# Designing an antibody Fv against a MerR-type domain

This site mixes acidic and basic side chains with hydrophobic patches and exposed loop backbone. A binder has to cover the nonpolar surface while replacing the hydrogen bonds that polar groups give up when water is displaced. The target is an HTH merR-type domain-containing protein from Paenibacillus sp. CAA11. Every structure and binding outcome here comes from computation, not experiment.

Target sequence: MKGGGNAMERFTIGQVAEAANVNLETVKYYEKRELLPKPARSGSGYRLYTKSAVEDIRLIKQRATSLRKS

Starting design: VH: QVQLVQSGAEVKKPGSSVKVSCKASGGSFSKHPISWVRQAPGQGLEWMGGILPELGLANYAQKFQGRVTITADESTSTAYMELSSLRSEDTAVYYCARATFYYDDGHERNVYALGIWGQGTTVTVSS VL: QSALTQPASVSASPGQSITISCTGTSSDVEYSEYVSWYQQHPGKAPKLLIFDDSERASGVSHRFSGSKSGNTASLTISGLQAEDEADYYCASKAGLGIRVFGTGTKVTVL

A model of the two together, with the target as the first chain:
Amino acid sequence: MKGGGNAMERFTIGQVAEAANVNLETVKYYEKRELLPKPARSGSGYRLYTKSAVEDIRLIKQRATSLRKS
Amino acid sequence: QVQLVQSGAEVKKPGSSVKVSCKASGGSFSKHPISWVRQAPGQGLEWMGGILPELGLANYAQKFQGRVTITADESTSTAYMELSSLRSEDTAVYYCARATFYYDDGHERNVYALGIWGQGTTVTVSS
Amino acid sequence: QSALTQPASVSASPGQSITISCTGTSSDVEYSEYVSWYQQHPGKAPKLLIFDDSERASGVSHRFSGSKSGNTASLTISGLQAEDEADYYCASKAGLGIRVFGTGTKVTVL
């Protein structure tokens, strides 16, 4: 089994939102709709995301923008 | 209490398609992803795909990409799974399932795990 | 497609404890990926036992407990009873909107 520990960089919700060019509420919405995995929490309780979350948010945004609801 | 009720058993010939329905009642529909999971006789559970109804956003397991289409109709609170080009190995029980909301000390908390399951729909593919 | 590896079968006598492992083979994003566990009796739909690695679903006996360390999750059944004889599956998210189930474990109560 590979990985574990602190090899992976973590980001706050604000950092992730800024990097993905969405507002913070969009990131929360994607979490609540299970489009994003539930993030880990810091010792003080705030959300911690991996780098892959930024790319996931960008992809969700792209797919949602190209879709149309009837 | 949210319930998922699926359409009845189907007997199909190879090369045909099947469309299974999954109607939600007793709760909200549009905000909750619906997953489709199948189980061939004597085999394990296999996730096929899922959809978030309010966005019409579907995702599929690679194995089924190109043969499965998952849709949702918000007006009837019903999700559908259509599997085309059926083969004998597609004989299975097909389930729909979704996560539950879990209130923790009065706060809404999403449970990503599949806590609500339909009763299953047996699809038999034989010549 | 990625799979979560489980032992094919586990058996023990009533009153004993068993542990079922669930090991990921393809993910480097291990600590943010929550594992769930399901029980399935013959002819029935699966029933959620554990979510978020260690949280019991409503109405699930305290004899069931879950844990995760690294890329391995574990389900422990203590005080094994006849009705615990069933198939058990772990599950996790495998990517953007993608889920994966483990290979399944048949538990036999001797």
């Amino acid at each position: 089994m590979k990985g574990g520990g602190n090899a992976m960089e973590r980001f706050t919700i604000g950092q992730v939102a800024e990097a993905a060019n969405v507002n913070l509420e969009t990131v929360k919405y994607y979490e609540k709709r299970e489009l994003l995995p539930k993030p880990a929490r810091s010792g003080s309780g705030y959300r911690l995301y991996t780098k892959s979350a930024v790319e996931d948010i960008r992809l969700i945004k792209q797919r949602a923008t190209s879709l149309r609801k009837s | 209490q949210v319930q998922l009720v699926q359409s009845g058993a189907e007997v199909k010939k190879p090369g045909s398609s099947v469309k299974v329905s999954c109607k939600a009642s007793g709760g909200s529909f549009s905000k909750h992803p619906i997953s489709w999971v199948r189980q061939a006789p004597g085999q394990g559970l296999e996730w096929m795909g899922g959809i978030l109804p309010e966005l019409g956003l579907a995702n599929y397991a690679q194995k089924f990409q190109g043969r499965v289409t998952i849709t949702a109709d918000e007006s009837t609170s019903t999700a559908y799974m259509e599997l085309s080009s059926l083969r004998s190995e597609d004989t299975a029980v097909y389930y729909c399932a979704r996560a539950t909301f879990y209130y923790d000390d009065g706060h809404e908390r999403n449970v990503y795990a599949l806590g609500i399951w339909g009763q299953g729909t047996t699809v038999t593919v034989s010549s | 497609q990625s799979a979560l590896t489980q032992p094919a079968s586990v058996s023990a006598s009533p009153g004993q404890s068993i542990t079922i492992s669930c090991t990921g083979t393809s993910s480097d994003v291990e600590y943010s990926e929550y594992v769930s566990w399901y029980q399935q009796h013959p002819g029935k739909a699966p029933k959620l036992l554990i979510f978020d690695d260690s949280e019991r679903a409503s109405g699930v006996s305290h004899r069931f407990s879950g844990s995760k360390s690294g890329n391995t999750a574990s389900l422990t059944i203590s005080g094994l009873q006849a009705e615990d004889e069933a198939d058990y599956y772990c599950a996790s998210k495998a990517g953007l909107g993608i889920r994966v189930f483990g290979t399944g474990t048949k538990v036999t109560v001797l």

Binder residues are marked VH or VL and numbered sequentially along each chain, not by an antibody scheme. Each mutant is compared with the parent sequence, the best design so far.

## Mutant 1

What do VH Glu54Phe in CDR-H2 and VH Tyr112Asn in CDR-H3 do together?

Prediction: They are expected to reduce affinity, so the starting design stays. One loop trades a charge for an aromatic ring and the other loses a ring. Neither design is placed reliably on the target, so contacts cannot explain the result.

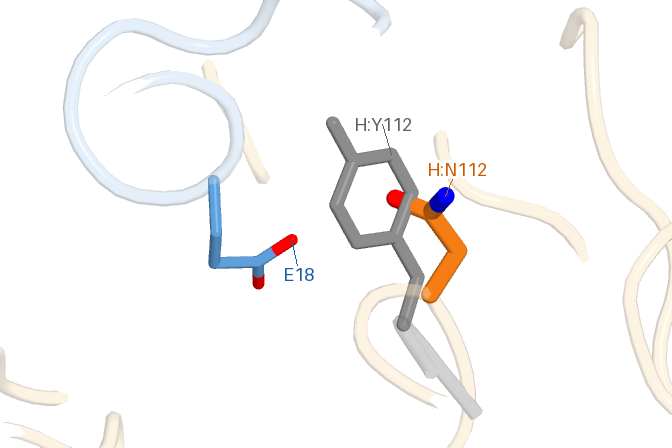
VH Tyr112Asn with target Glu18, the parent overlaid on the mutant's pose, with the old side chain gray, the new orange and the target blue. The close-ups each come from a single predicted structure, whose polar contacts are dashed; the text counts only contacts that most of the models share.

## Mutant 2

How do VH Gly56Asp in CDR-H2 and VL Lys93Tyr in CDR-L3 fare?

Prediction: Modelled binding is far stronger, and this becomes the parent sequence. A well-defined complex appears, in which VL Tyr93 hydrogen-bonds to the backbone of target Glu34 and lies against target Leu36 and Pro37. VH Asp56 only grazes target Leu67. The contacts suggest that the tyrosine matters more, but neither substitution is tested alone.

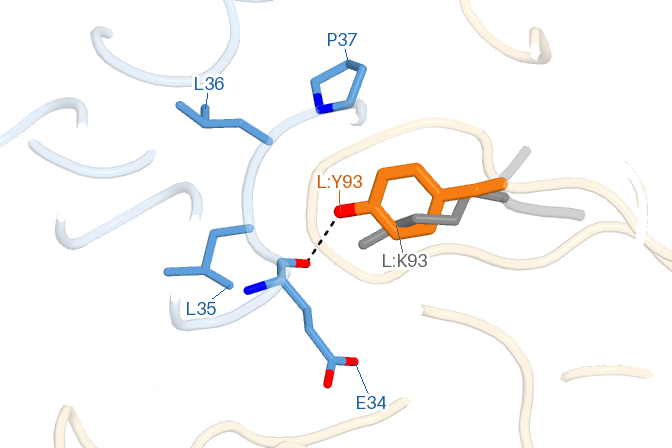
VL Lys93Tyr with target Glu34, Leu35, Leu36 and Pro37.

## Mutant 3

What follows from VH Leu57Arg in CDR-H2 and VL Tyr34Leu in CDR-L1?

Prediction: Computed binding is far weaker, and both are dropped. In the parent, VH Leu57 rests on target Leu35 and Arg63, and VL Tyr34 on target Lys38. The mutant has no reliable placement. Bringing two arginines together may cause repulsion, and losing the ring may cost packing.

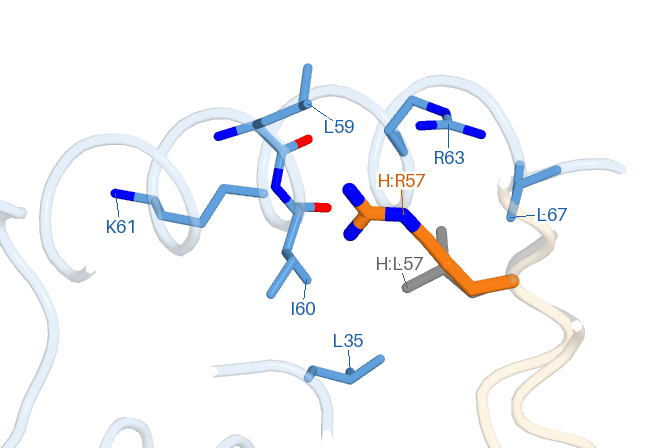
VH Leu57Arg overlaid on the parent's pose, with target Leu35, Ile60 and Arg63.

## Mutant 4

What happens with VH Asn110Asp in CDR-H3 and VL Gly97Glu in CDR-L3?

Prediction: The pair is predicted to be strongly deleterious and is not kept. VH Asn110 hydrogen-bonds to the backbone of target Lys32 and, through its own backbone, to target Lys38. VL Gly97 brushes target Glu34 and Leu35. The mutant's position is uncertain, perhaps because aspartate lacks the amide donor or glutamate crowds and repels target Glu34.

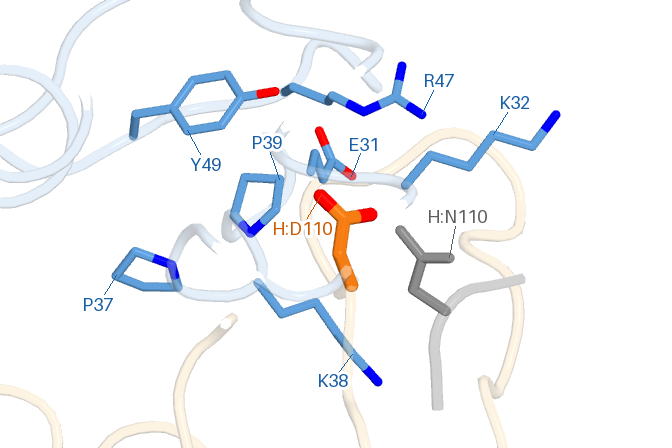
VH Asn110Asp overlaid on the parent's pose, with target Glu31, Lys32 and Lys38.

## Mutant 5

How does VH Glu54Ile combine with VL Gly97Phe?

Prediction: Expected affinity falls sharply, and the parent stands. VH Glu54 forms a salt bridge with target Arg33 and both touches and hydrogen-bonds to target Tyr29. Isoleucine can make neither polar bond, and phenylalanine may be too bulky for the glycine site. No dependable complex emerges to separate these explanations.

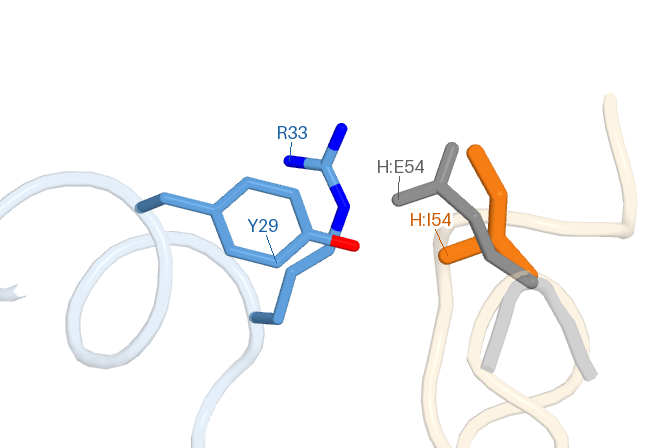
VH Glu54Ile overlaid on the parent's pose, with target Tyr29 and Arg33.

## Mutant 6

What is the effect of VH Pro33Ile in CDR-H1 and VH Ala99Ile in CDR-H3?

Prediction: They are expected to enhance affinity, and both are carried forward. Previously, VH Pro33 meets target Arg33 and Glu34, while VH Ala99 scarcely reaches the latter. Now both isoleucines press against target Glu34. A snugger fit around it may outweigh the contact lost between VL Tyr93 and target Leu36.

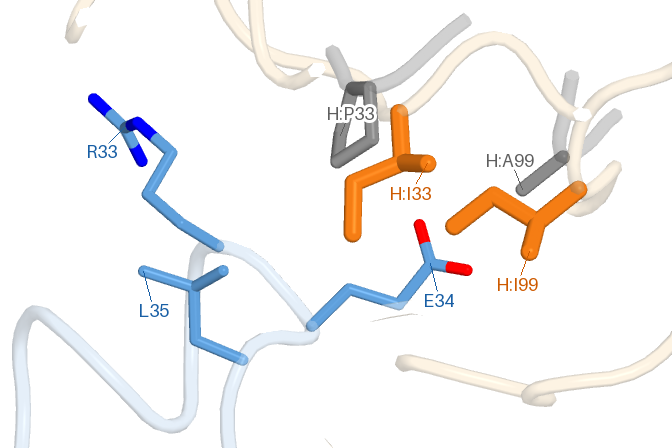
VH Pro33Ile and VH Ala99Ile with target Arg33, Glu34 and Leu35.

## Mutant 7

What comes of VH Leu55Phe in CDR-H2 and VH Glu108Tyr in CDR-H3?

Prediction: Modelled binding is much weaker, so neither is kept. VH Phe55 settles against target Ile60, Ala64 and Leu67, and its backbone bonds to target Arg63, whereas the leucine only skims the surface. However, VH Leu52, Glu54 and Leu57 lose packing on target Arg33, Tyr29 and Leu35, respectively, suggesting that the new contacts displace more useful ones. VH position 108 makes no lasting contact either way.

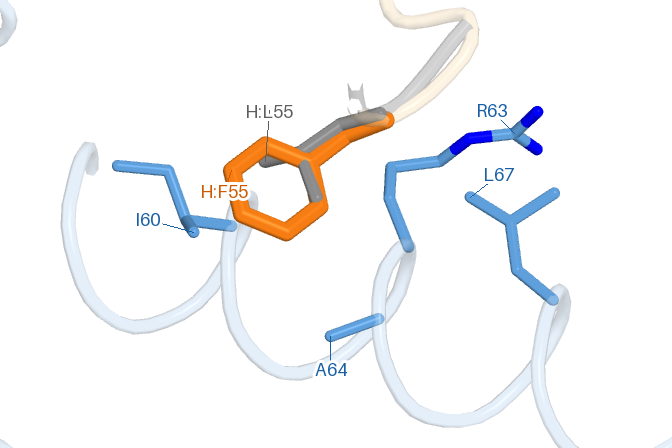
VH Leu55Phe with target Ile60, Arg63, Ala64 and Leu67, the parent overlaid on the mutant's pose.

## Mutant 8

How do VL Glu30Gly in CDR-L1 and VL Ile98Pro in CDR-L3 compare with the parent?

Prediction: They are expected to reduce affinity greatly and are discarded. Glycine removes a hydrogen bond to target Thr50. VL position 98 has no persistent contact before or after, though proline could reshape its loop. Nearby, VL Leu96 exchanges target Asp56 for Leu35, while VH Glu54 loses packing and VH Tyr112 a hydrogen bond.

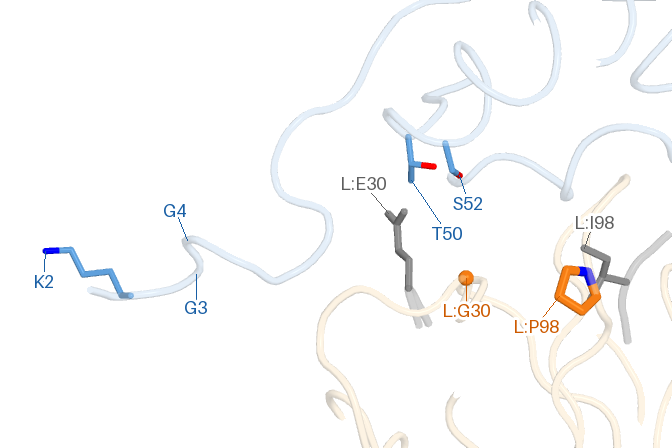
VL Glu30Gly and VL Ile98Pro with target Thr50 and Ser52.

## Mutant 9

What does VH Tyr112Arg do alone?

Prediction: It is predicted to be neutral, and tyrosine stays. Arginine preserves the hydrogen bonds to the backbone of target Glu31 and Leu36 and the packing against target Glu34, but leaves target Pro37 and Lys38. A long hydrogen-bond donor seems sufficient here, even without a ring.

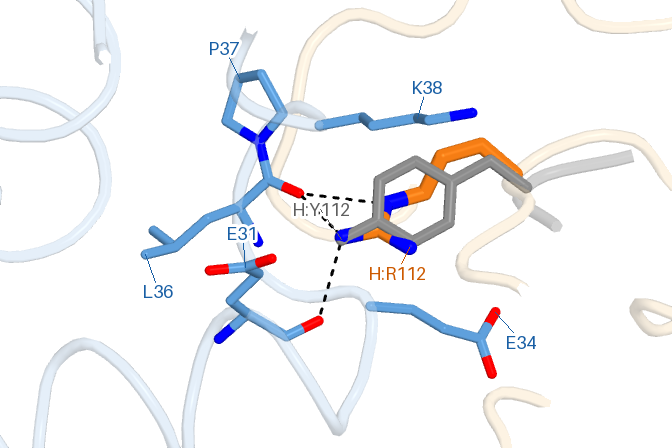
VH Tyr112Arg with target Glu31, Glu34, Leu36, Pro37 and Lys38.

## Mutant 10

How does VL Tyr93Gln fare alone?

Prediction: Computed binding is stronger, and glutamine joins the parent sequence. It retains the hydrogen bond to the backbone of target Glu34 and the contact with target Pro37. The binder shifts: the backbones of VH Ile33 and VL Gly97 now bond to target Glu34, and VL Leu96 reaches target Arg63, while VH Tyr112 loses its bonds to the target backbone. The slimmer side chain may let the target loop seat more closely.

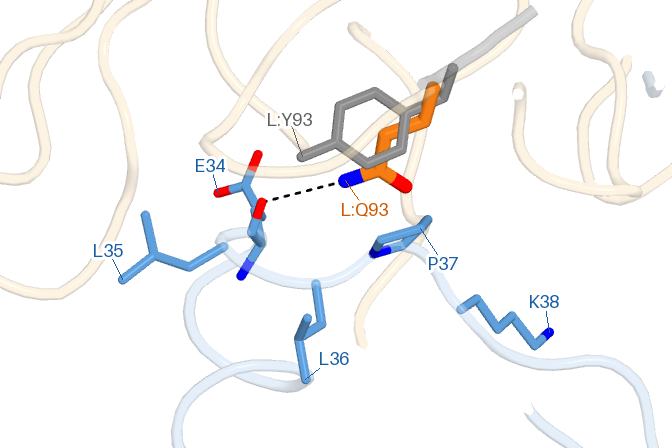
VL Tyr93Gln with target Glu34 through Lys38.

## Mutant 11

What results from VL Asp52Glu in CDR-L2 and VL Gly95Thr in CDR-L3?

Prediction: Expected affinity is about the same, so the parent remains. Either acid forms a salt bridge with target Lys38, and glutamate adds packing. Threonine rests on target Asp56, which glycine hardly reaches, but VL Leu96 loses that contact and VH Leu57 leaves target Leu35. Gains and losses may cancel.

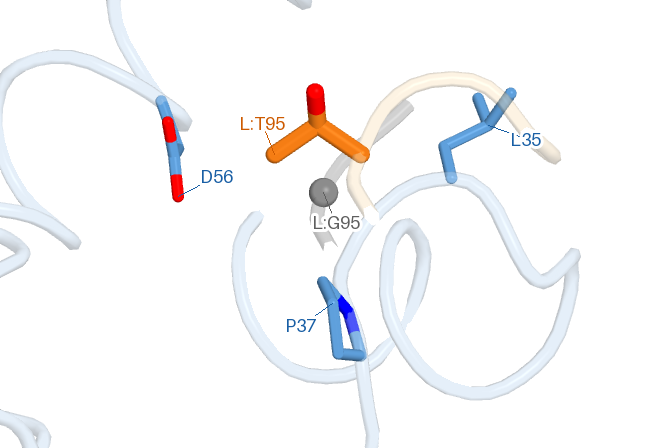
VL Gly95Thr with target Leu35, Pro37 and Asp56.

## Mutant 12

What about VL Ser26Ile and VL Ser32Thr in CDR-L1?

Prediction: The pair is predicted to be neutral and is not adopted. VL position 26 stays out of the interface. VL Ser32 grazes target Pro37 and Lys38, and threonine grazes only the proline, so little seems to be at stake.

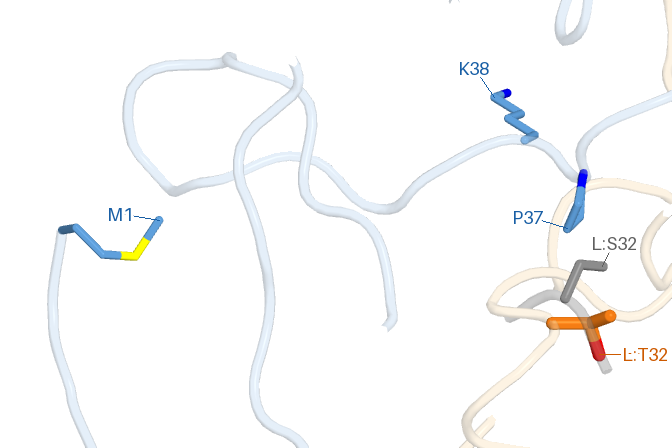
VL Ser32Thr with target Met1, Pro37 and Lys38.

## Mutant 13

How does VH Leu55Phe behave alongside VH Ile99Val?

Prediction: Modelled binding is weaker, and the parent is retained. The ring lies against target Tyr29, Tyr30, Leu35 and Ile60, replacing leucine's glancing contacts, and valine still meets target Glu34. Yet VH Ile33 loses its bond to target Glu34, and VL Gln93 and Leu96 lose packing. As in mutant 7, the ring may gain contacts at the expense of others, though it is never tested alone.

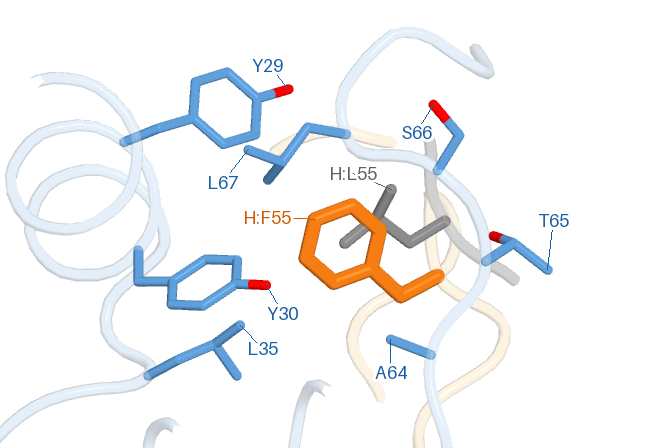
VH Leu55Phe with target Tyr29, Tyr30 and Leu35.

## Mutant 14

What do VL Ser27Phe in CDR-L1 and VL Leu96Tyr in CDR-L3 bring?

Prediction: They are predicted to be deleterious and are left behind. VL Leu96 nestles against target Asp56, Leu59, Ile60 and Arg63. Tyrosine keeps only the last two, and although it adds a backbone bond with target Glu34, VH Ile33 loses its own. Since VL position 27 stays clear of the target, a poorer fit on the helix is the likelier cause.

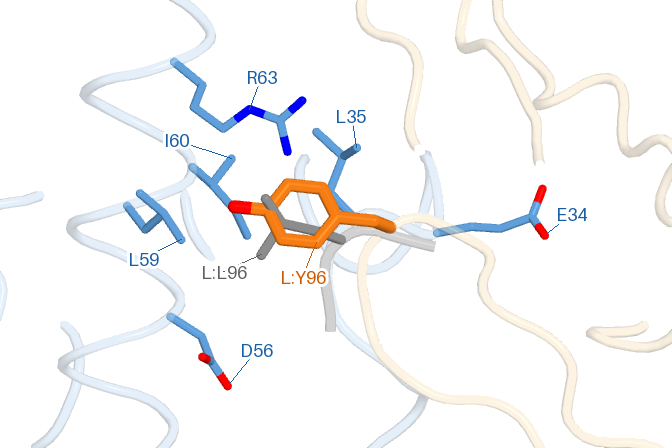
VL Leu96Tyr with target Glu34, Asp56, Leu59, Ile60 and Arg63.

## Mutant 15

What is the effect of VL Arg99Val in CDR-L3?

Prediction: Computed binding is far weaker, so arginine stays. Its salt bridge with target Glu34 disappears, valine finds no lasting contact, and the binder sits differently. This single substitution suggests that the charge pair anchors the complex.

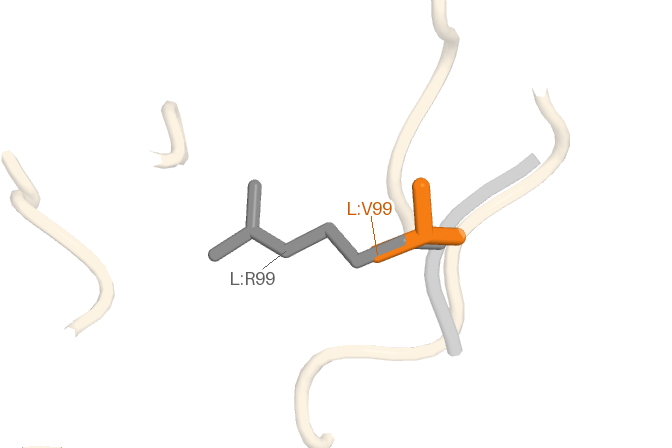
VL Arg99Val, the parent overlaid on the mutant's pose, with no target residue near enough to draw.

## Mutant 16

How do VH Glu54Gly and VL Arg99Lys fare together?

Prediction: They are expected to reduce affinity greatly, and neither is kept. The parent's salt bridges to target Arg33 and Glu34 give way to an uncertain placement. Glycine cannot form the first, and lysine keeps the charge for the second with different geometry. Whether lysine alone would serve remains open.

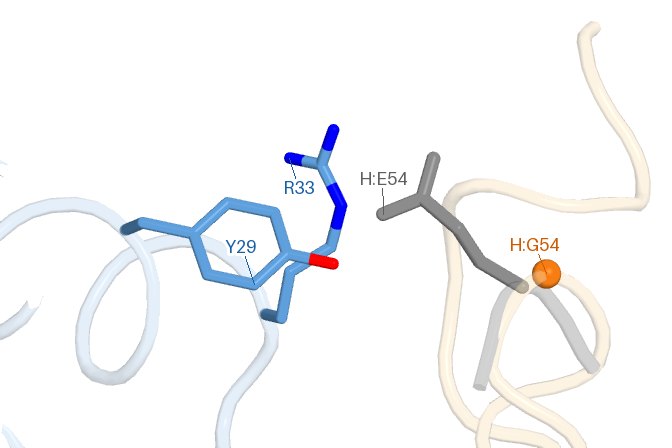
VH Glu54Gly overlaid on the parent's pose, with target Tyr29 and Arg33.

## Mutant 17

What happens with VL Ser27Gly and VL Tyr31Arg in CDR-L1?

Prediction: Modelled binding is essentially unchanged, and the parent stands. Neither position engages the target consistently, before or after. VL Leu96 loses its contact with target Arg63 at no evident cost.

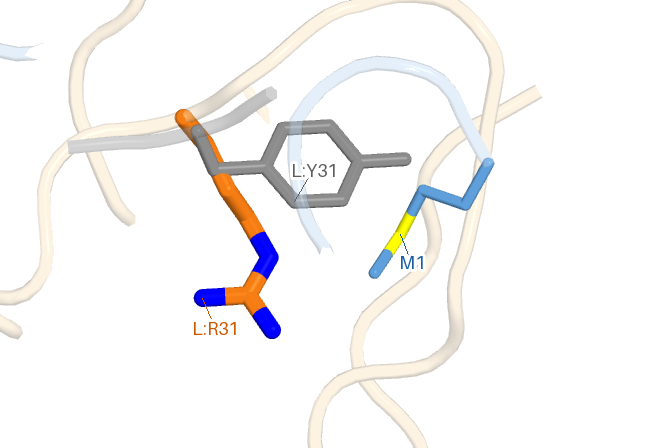
VL Tyr31Arg with target Met1.

## What this target wants from a binder

The best design is mutant 10, with far stronger predicted binding than the start. It carries VH Pro33Ile, VH Gly56Asp, VH Ala99Ile and VL Lys93Gln.

Final design: VH: QVQLVQSGAEVKKPGSSVKVSCKASGGSFSKHIISWVRQAPGQGLEWMGGILPELDLANYAQKFQGRVTITADESTSTAYMELSSLRSEDTAVYYCARITFYYDDGHERNVYALGIWGQGTTVTVSS VL: QSALTQPASVSASPGQSITISCTGTSSDVEYSEYVSWYQQHPGKAPKLLIFDDSERASGVSHRFSGSKSGNTASLTISGLQAEDEADYYCASQAGLGIRVFGTGTKVTVL

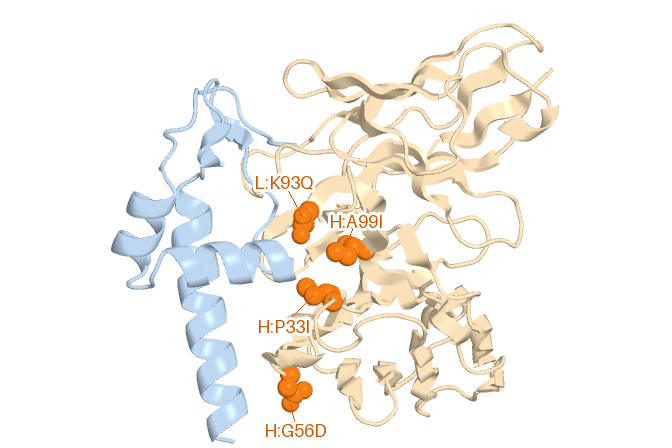
The final complex, target pale blue and binder pale orange, with side chains that differ from the start as orange spheres.

The predictions favor surrounding target Glu34. VL Arg99 pairs with its charge, VH Ile33 and Ile99 supply aliphatic packing, and VL Gln93 and Gly97 bond to its backbone. At VL position 93, glutamine is preferred to the bulkier tyrosine.

Around that center, they favor an acid at VH position 54 for target Tyr29 and Arg33, and leucines at VH position 57 and VL position 96 for target Leu35 and the adjacent helix. At the rim, VL Glu30, Glu33 and Asp52 meet target Thr50, Arg10 and Lys38, respectively. VH position 112 accepts tyrosine or arginine, and VL positions 26, 27, 31 and 32 appear tolerant.

The clearest predicted loss to avoid is the charge at VL position 99. Paired substitutions also argue, less directly, against removing VH Glu54 or VL Glu30, enlarging VL Gly97, putting arginine at VH position 57, or placing aromatic rings at VH position 55 or VL position 96.